Side-chain recognition between an antibody Fv and a LysR family regulator

The target is a LysR family transcriptional regulator from Escherichia coli, possibly a single domain of it: MMKIEPSILPSLAWFALIVRAGSFSIAASEMGITRAALSQNLKSLEERLNTKLIYRTTRNMSLTEEGQRLYEVLVSALGQIDDAL

The starting Fv has these heavy and light variable domains: VH: EVQLQESGPSLVKPSQTLSLTCSVTGDSVTRGFWSWIRKFPGNKLEYMGYIFNKENIFYHPSLKSRISITRDTSKNQYYLQLNSVTTEDTATYYCASQLMSVWGAGTTVTVSS VL: DIVLTQSPATLSVTPGDSVSLSCRASQSIGSFLHWYQQKSHESPRLLIKYASTLESGIPSRFSGSGSGTDFTLSINSVETEDFGMYFCQQSLSRSRTFGGGTKLEIK

In silico complex, binder last:
């Protein structure tokens, strides 16, 4: 059973924001950070999870199947948090 | 709140192209995944595919040679085209949001001579 | 394709009965299984997501359980508005598939 470490939660939120924005550039602008910092944060998340989530070689965002499943779970989980607040 | 509404012809002749529009309000078609599903007579549901953006599009393999899903962000709409239809494509067509948590009302399309 | 087999095909009950509907997957799908209700002349309605999570606005008499290949939708004390079709659907694969449905009807 996987334990959730506190340090991974911000990266999961950042991943969800990247996918919602539909591009790294838009997400970086909305978050007020550089595209390089956002890309590095995503790479670090992918290393922690030992899985590829987003293909980095395209101008348009392209998700892996694993990335799509994770995003869908995150949307559901964040929705439940939003309902509780 | 997100709302979806299908529109298009209710009758299409065999060998023609079926074209449907999904109009989205309450969210942007640029965010998340947008799906097409159809329900055949006899209550059989088939997932047809989704669009996330221009380059992240999925089509069910059984339809891949005939289906196209596109979007127009300025109109906040996305579209289904199904080529070379036969009577076996007669169904109620639905558009739906990402996890298929919000569905349109559905539009019944009959393929008949 | 991942095949979902629902049983029984039809379930006839009296309001107030508690029932369980079965969905079996042809391979393990973890918890990537969702339940929908569809009444006559309506669009499908999401009830349960990820095997056991109740969708917002769905009555608590609905619950889901299971993982892997065997899944159950339970309705505690069926109400008259609950009659209709019930479908399971898997999202492990992009080639999402639906079960054949269970018709819940009044006895």
């Amino acid at each position: 059973m996987m334990k959730i470490e506190p340090s991974i939660l911000p990266s999961l939120a950042w991943f969800a924001l990247i996918v919602r924005a539909g591009s790294f550039s838009i997400a970086a602008s909305e978050m007020g950070i550089t595209r390089a910092a956002l890309s590095q944060n995503l790479k670090s998340l992918e290393e922690r999870l030992n899985t590829k989530l987003i293909y980095r070689t395209t101008r348009n965002m392209s998700l892996t199947e694993e990335g799509q499943r994770l995003y869908e779970v995150l949307v559901s989980a964040l929705g439940q948090i939003d309902d509780a607040l | 709140e997100v709302q979806l509404q299908e529109s298009g012809p209710s009758l299409v002749k065999p060998s023609q192209t079926l074209s449907l529009t999904c109009s989205v309000t309450g969210d942007s078609v640029t965010r998340g995944f947008w799906s097409w599903i159809r329900k055949f007579p006899g209550n059989k549901l088939e997932y047809m595919g989704y669009i996330f953006n221009k380059e992240n599009i999925f089509y069910h393999p059984s339809l891949k040679s005939r289906i196209s899903i596109t979007r127009d962000t300025s109109k906040n709409q996305y579209y289904l085209q199904l080529n070379s239809v036969t009577t076996e494509d007669t169904a109620t067509y639905y558009c739906a949001s990402q996890l298929m948590s919000v569905w349109g009302a559905g539009t019944t399309v009959t393929v008949s001579s | 394709d991942i095949v979902l087999t629902q049983s029984p095909a039809t379930l006839s009950v009296t309001p107030g009965d508690s029932v369980s509907l079965s969905c079996r997957a042809s391979q393990s799908i973890g918890s990537f299984l969702h339940w929908y209700q569809q009444k006559s002349h309506e669009s499908p309605r999401l009830l349960i997501k990820y095997a056991s999570t109740l969708e917002s606005g769905i009555p608590s008499r609905f619950s889901g359980s299971g993982s892997g290949t065997d899944f159950t939708l339970s309705i505690n004390s069926v109400e008259t508005e609950d009659f209709g079709m019930y479908f399971c659907q898997q999202s492990l694969s992009r080639s999402r598939t639906f079960g054949g449905g269970t018709k819940l009807e009044i006895k």

Numbering runs sequentially along each chain, without an antibody convention. Binder residues are marked heavy or light; all others belong to the target. All structures here are models, so every effect on binding is a prediction, not a measurement.

The site includes a helical patch at V19 and R20, the loop and strand from T57 to L63, and a helix presenting E65, Q68, R69, Y71, E72, V73 and S76. The heavy chain meets the first two regions, and both chains share the last. Each variant is built on and compared with the incumbent, the best design so far.

1. Heavy N53D/light L92G. Heavy N53 hydrogen-bonds to the M61 backbone, while light L92 packs against R69 and binds it through its own backbone. The modelled interface deteriorates sharply, leaving no reliable pose. Aspartate lacks asparagine's hydrogen-bond donor and glycine has no side chain to pack, so either loss could be responsible.

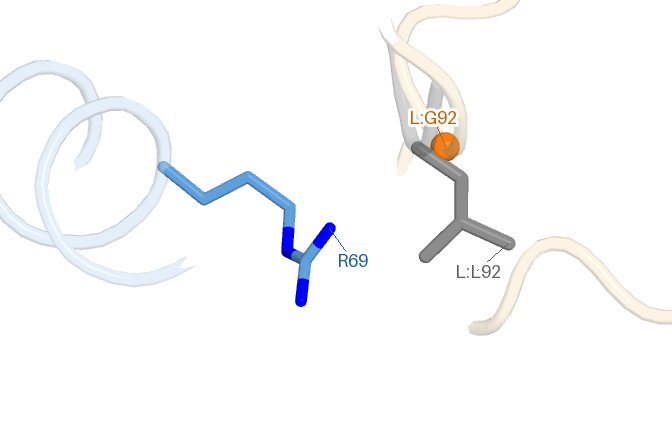
Light L92G near R69, overlaid on the incumbent's pose, with the old side chain gray, the new orange and target residues blue. These views use one predicted model apiece and draw its polar contacts as dashes; the text goes by what most predictions agree on, which may be fewer bonds.

2. Heavy E55N/light T53V. Heavy E55 lies against N60 and hydrogen-bonds to it; light T53 only grazes Q80. Predicted binding is essentially unchanged, and the incumbent stays. Heavy N55 still rests on N60 and trades that bond for one from its backbone to S62, perhaps an even exchange. Light V53 remains peripheral.

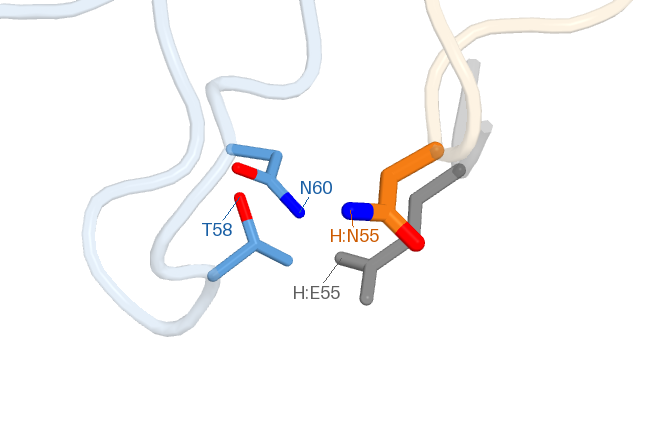
Heavy E55N beside T58 and N60.

3. Heavy Y50E/light R94K. Heavy Y50 packs on Q68 and hydrogen-bonds to it. Light R94 binds the L63 backbone and holds E65 by packing and a backbone bond. The pair is predicted to stabilize the complex and becomes the incumbent. Heavy E50 keeps the Q68 bond without the packing, and heavy F33 leaves Y71. Light K94 retains E65 and exchanges L63 for a bond to Q68. Engaging this amide from both chains may help, though neither swap is isolated.

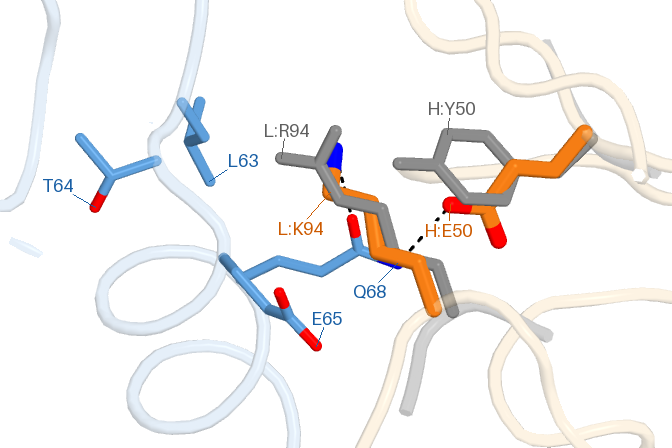
Light R94K and heavy Y50E among L63, T64, E65 and Q68.

4. Heavy F33A/E50L. Heavy F33 rests on L63 and Q68, and heavy E50 hydrogen-bonds to Q68. Predicted binding is greatly reduced, and the model finds no convincing placement. Alanine removes a broad packing surface and leucine cannot bond to the amide, which probably strips Q68 of support on two sides.

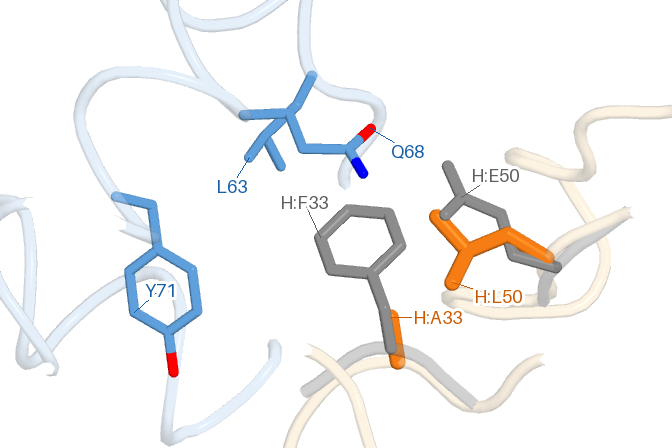
Heavy F33A/E50L overlaid on the incumbent's pose, near L63, Q68 and Y71.

5. Heavy F33T/L99K. Heavy F33 covers L63 and Q68, whereas heavy L99 just brushes E72. The swaps are predicted to be very harmful, with docking left uncertain. Threonine may be too short to replace the ring, and lysine may pay to bury its charge despite the nearby glutamate.

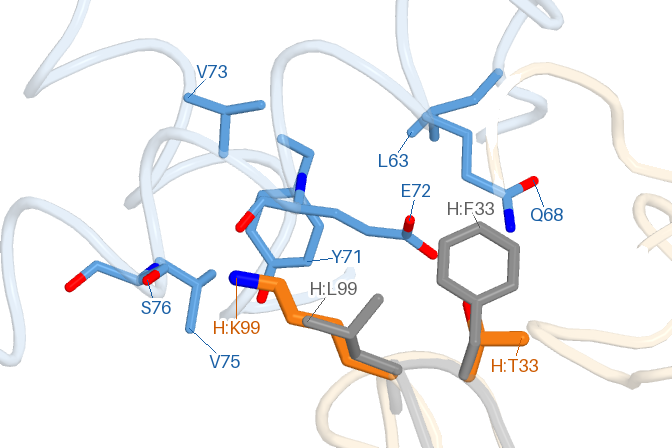
Heavy F33T/L99K overlaid on the incumbent's pose, near L63, Q68, Y71 and E72.

6. Heavy F33L/light S93D. The phenyl ring on L63 and Q68 is exchanged along with a serine that scarcely reaches E65. This combination is predicted to impair binding severely and yields no dependable pose. Leucine is hydrophobic but lacks a flat face, while aspartate might repel E65.

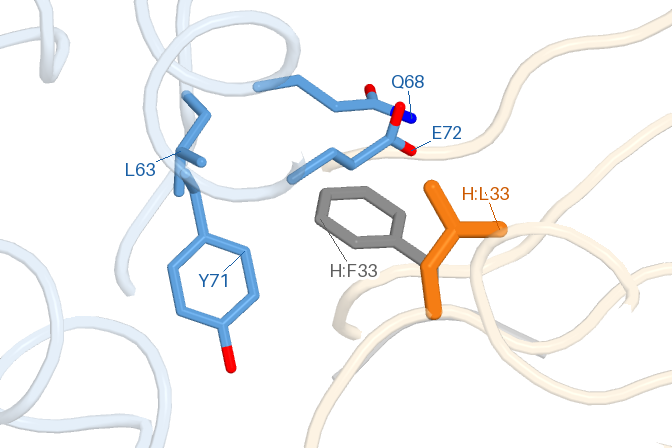
Heavy F33L overlaid on the incumbent's pose, near L63, Q68, Y71 and E72.

7. Heavy R31K/F33Y. Heavy R31 packs against the like-charged R20 and forms a salt bridge with E30; heavy F33 sits on L63 and Q68. Although both swaps are conservative, the modelled interface deteriorates badly and no pose is trustworthy. Lysine may bridge less well, or the added hydroxyl may not fit. The repeated setbacks suggest a need for phenylalanine at heavy 33, although each involves a second swap.

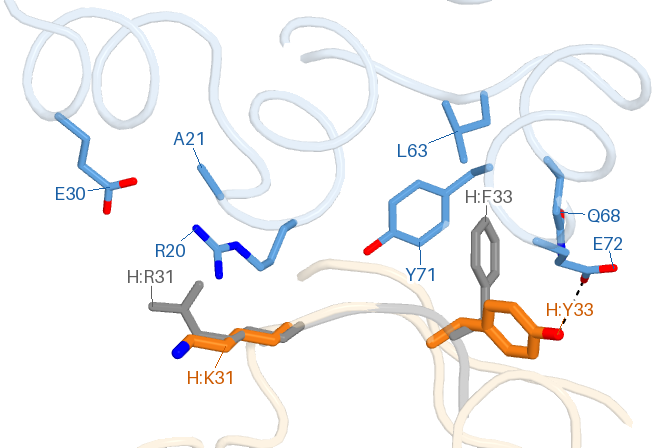
Heavy F33Y/R31K near R20, E30, L63 and Q68.

8. Heavy R31Y/E50Y. The arginine touches R20 and pairs with E30, and the glutamate bonds to Q68. Predicted binding is reduced. Heavy Y50 regains packing on Q68, and heavy Y31 lies on R20 without the salt bridge. Heavy F33 and L99 gain contacts, but heavy F52 leaves M61 and L63, and heavy N53 releases the M61 backbone. Losing the ion pair and the grip on the strand plausibly outweighs those gains.

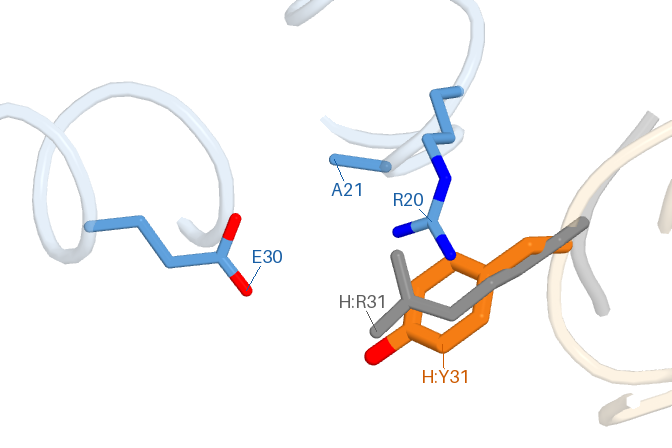
Heavy R31Y beside R20, A21 and E30.

9. Heavy F52Y/light F32R. Heavy F52 contacts the hydrophobic V19, M61 and L63, and light F32 lies against R69. The variant is predicted to destabilize the complex strongly, and its orientation is unresolved. An arginine facing R69 invites repulsion, and tyrosine may be too long for the hydrophobic patch.

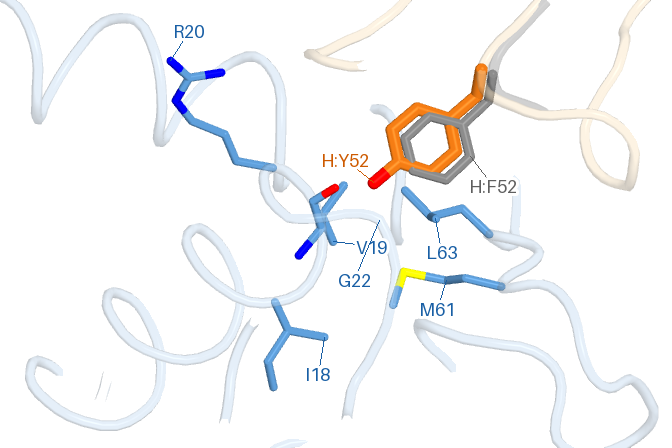
Heavy F52Y overlaid on the incumbent's pose, near V19, M61 and L63.

10. Heavy R31S/light K94R. Heavy R31 spans R20 and E30, while light K94 engages E65 and Q68. Predicted binding is much reduced, with no credible docking. Light R94 is accommodated in the starting design, so suspicion falls on serine, which cannot form the E30 salt bridge. The reversion could still contribute alongside heavy E50.

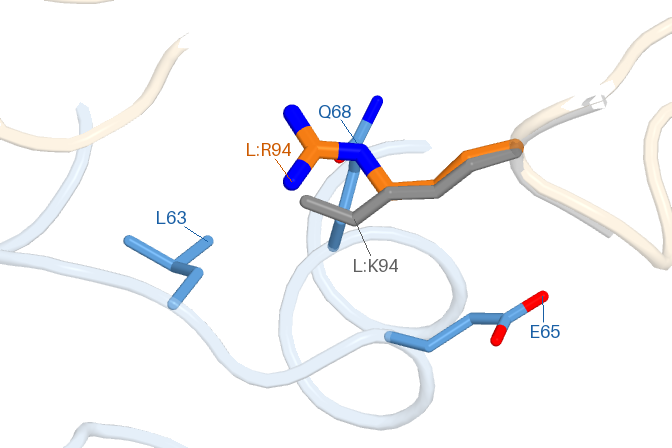
Light K94R overlaid on the incumbent's pose, near L63, E65 and Q68.

11. Heavy E50Y/Q98E. Heavy E50 bonds to Q68, and heavy Q98 packs on Y71 and E72. The modelled interface improves, and this variant takes over as incumbent. Heavy Y50 both bonds to and packs on Q68, while heavy E98 adds a hydrogen bond to Y71. Heavy F33 returns to Y71, heavy L99 meets E72, and heavy R31 replaces its like-charge approach to R20 with a backbone bond. The tyrosine also appears in variant 8, so its partner swap seems to matter; carboxylate is a good acceptor for the Y71 hydroxyl.

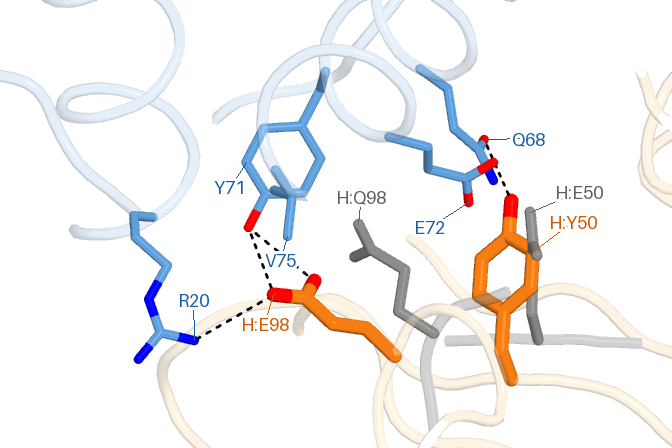
Heavy Q98E/E50Y among R20, Q68, Y71, E72 and V75.

12. Heavy Y50T/light K94Q. Heavy Y50 holds Q68 by packing and a hydrogen bond, whereas light K94 now only skims it. The pair is predicted to impair binding. Light Q94 contacts both E65 and Q68, but heavy T50 makes no persistent contact. Threonine probably falls short of an amide that tyrosine and glutamate both reach.

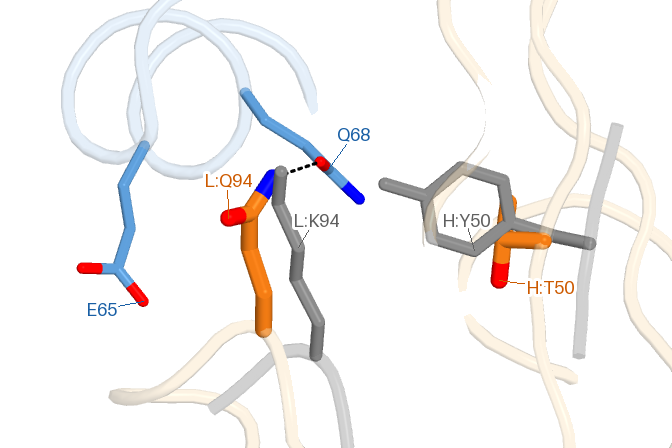
Light K94Q and heavy Y50T beside E65 and Q68.

13. Heavy N53H/light R96P. Heavy N53 touches N60 and bonds to the M61 backbone; light R96 forms a salt bridge with E72. These swaps are predicted to destabilize the complex severely, and no clear pose emerges. Proline removes the ion pair and may distort its loop, while histidine could crowd the target backbone.

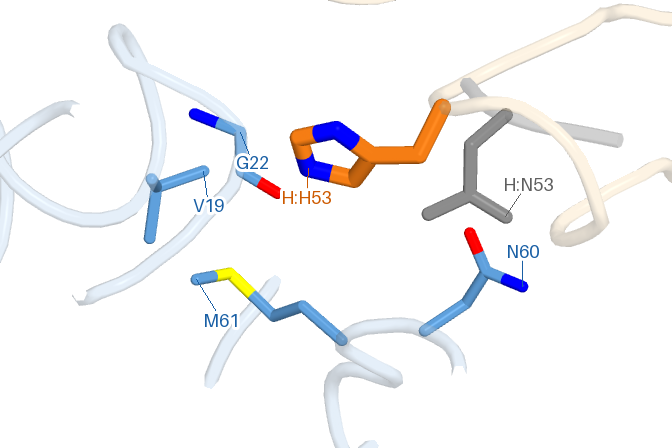
Heavy N53H overlaid on the incumbent's pose, near V19, G22, N60 and M61.

14. Heavy R31Y/F52L. Heavy R31 contacts R20 and pairs with E30, and heavy F52 covers V19, M61 and L63. The change is predicted to be harmful. Heavy Y31 packs on R20 and A21 and hydrogen-bonds to E30, but heavy L52 touches only G22. Heavy G32 bonds to the R20 backbone, and heavy N53 shifts from M61 to G22, while the salt bridge from heavy D27 to R20 disappears. The new bonds apparently cannot repay the lost ion pairs and hydrophobic cover.

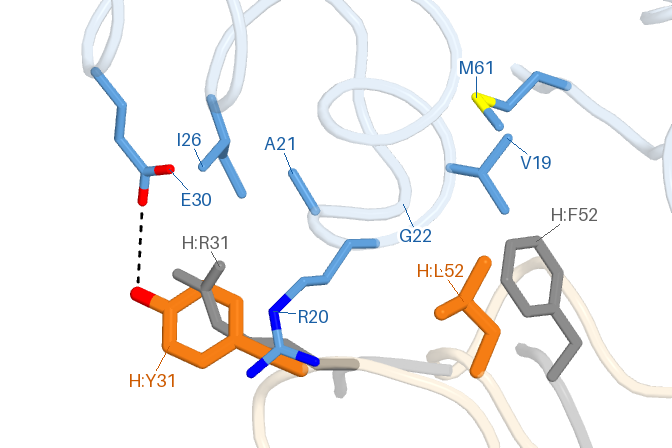
Heavy R31Y/F52L among V19, R20, G22, E30 and M61.

15. Heavy G32S/F52H. The glycine lies at the fringe of R20 and Y71, and the phenylalanine packs on V19, M61 and L63. Predicted binding is sharply reduced. Heavy H52 packs on V19 and bonds to its backbone but leaves M61 and L63; heavy S32 hardly touches R20. Heavy N56 and light K94 gain bonds to the L63 backbone. These contacts do not readily explain so large a decline.

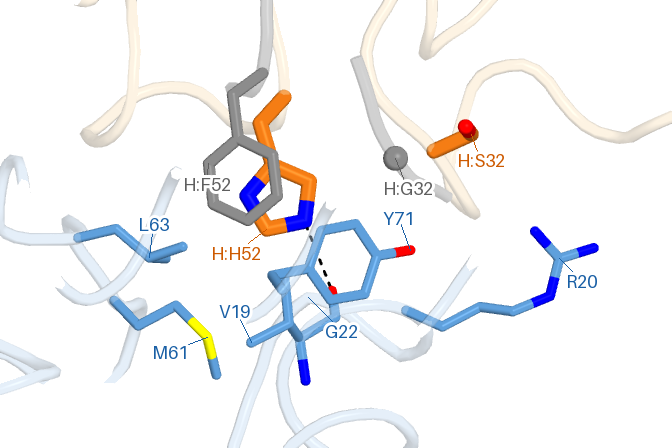
Heavy F52H/G32S near V19, R20, M61, L63 and Y71.

16. Heavy F52H/K54P. Heavy F52 occupies the same hydrophobic patch, and heavy K54 only brushes N60. The pair is predicted to improve binding and becomes the incumbent. Heavy H52 bonds to the V19 backbone and packs on V19, G22 and M61. Heavy G32 gains a backbone-to-backbone bond with R20 as heavy R31 loses its own, heavy F33 shifts from L63 to V19, and heavy E55 bonds to T57. Heavy P54 remains marginal but may stiffen the loop. Comparison with variant 15 suggests that histidine needs the glycine, the proline or both.

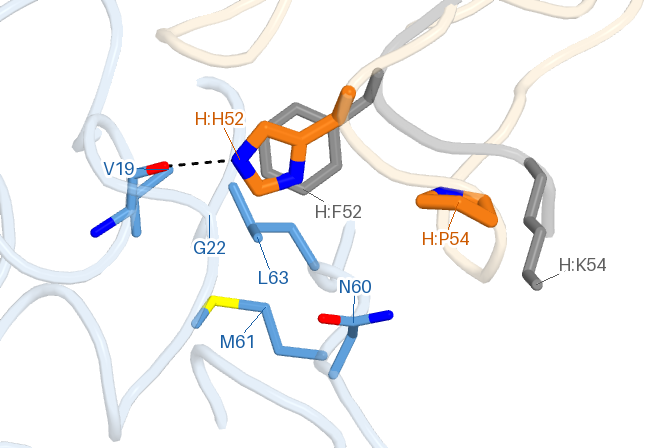
Heavy F52H/K54P among V19, G22, N60, M61 and L63.

17. Heavy G32R/E98F. Heavy G32 bonds to R20 through the backbone. Heavy E98 now forms a salt bridge with R20, bonds to Y71 and packs on Y71 and V75. The modelled interface deteriorates drastically, with no well-defined pose. Arginine likely brings bulk and positive charge toward R20 just as phenylalanine removes a counter-charge.

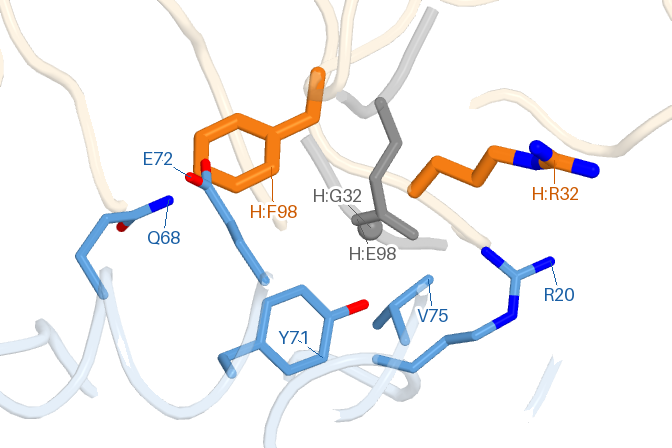
Heavy E98F/G32R overlaid on the incumbent's pose, near R20, Y71 and V75.

18. Heavy P54N/light R96K. Heavy P54 lightly touches N60, and light R96 pairs with E72. The swaps are predicted to destabilize the complex. Light K96 preserves the salt bridge, but heavy N54 has no lasting contact, and heavy E55 loses T57 and its bond to the N60 backbone. This fits a loop-shaping role for proline, although the lysine may share responsibility.

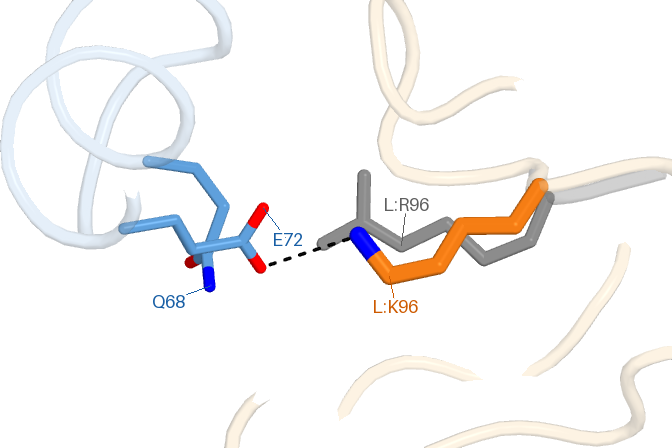
Light R96K beside Q68 and E72.

The best design is variant 16, which carries heavy F52H/K54P/Q98E and light R94K, with tyrosine restored at heavy 50. Its interface is modelled with confidence, and predicted binding is greatly improved over the start.

Its sequences are: VH: EVQLQESGPSLVKPSQTLSLTCSVTGDSVTRGFWSWIRKFPGNKLEYMGYIHNPENIFYHPSLKSRISITRDTSKNQYYLQLNSVTTEDTATYYCASELMSVWGAGTTVTVSS VL: DIVLTQSPATLSVTPGDSVSLSCRASQSIGSFLHWYQQKSHESPRLLIKYASTLESGIPSRFSGSGSGTDFTLSINSVETEDFGMYFCQQSLSKSRTFGGGTKLEIK

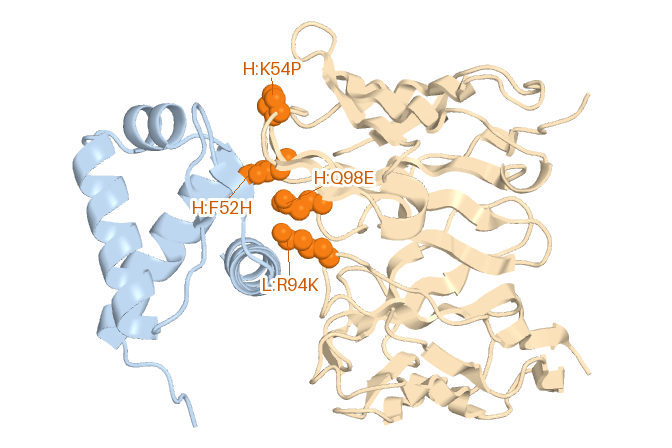
The final complex, with the target pale blue, the binder pale orange and side chains that differ from the start as orange spheres.

The predictions favor complementary charges around a packed center, with the caution that every swap is tested in a pair. R20 takes acidic partners at heavy 27 and 98, while E30 and E72 take arginines at heavy 31 and light 96. Phenylalanine at heavy 33 covers V19, Q68 and Y71, and heavy 50 needs a polar group long enough to reach Q68. Histidine at heavy 52 and asparagine at heavy 53 bond to exposed target backbone, apparently aided by glycine at heavy 32 and proline at heavy 54. Light F32 and L92 pack on R69, light K49 and Y50 hold the helix from E72 to S76, and light K94 engages L63, E65 and Q68.

The models disfavor variants that replace the heavy 33 ring, enlarge heavy 32, shorten heavy 50, break the salt bridges or place new positive charge against R20 or R69.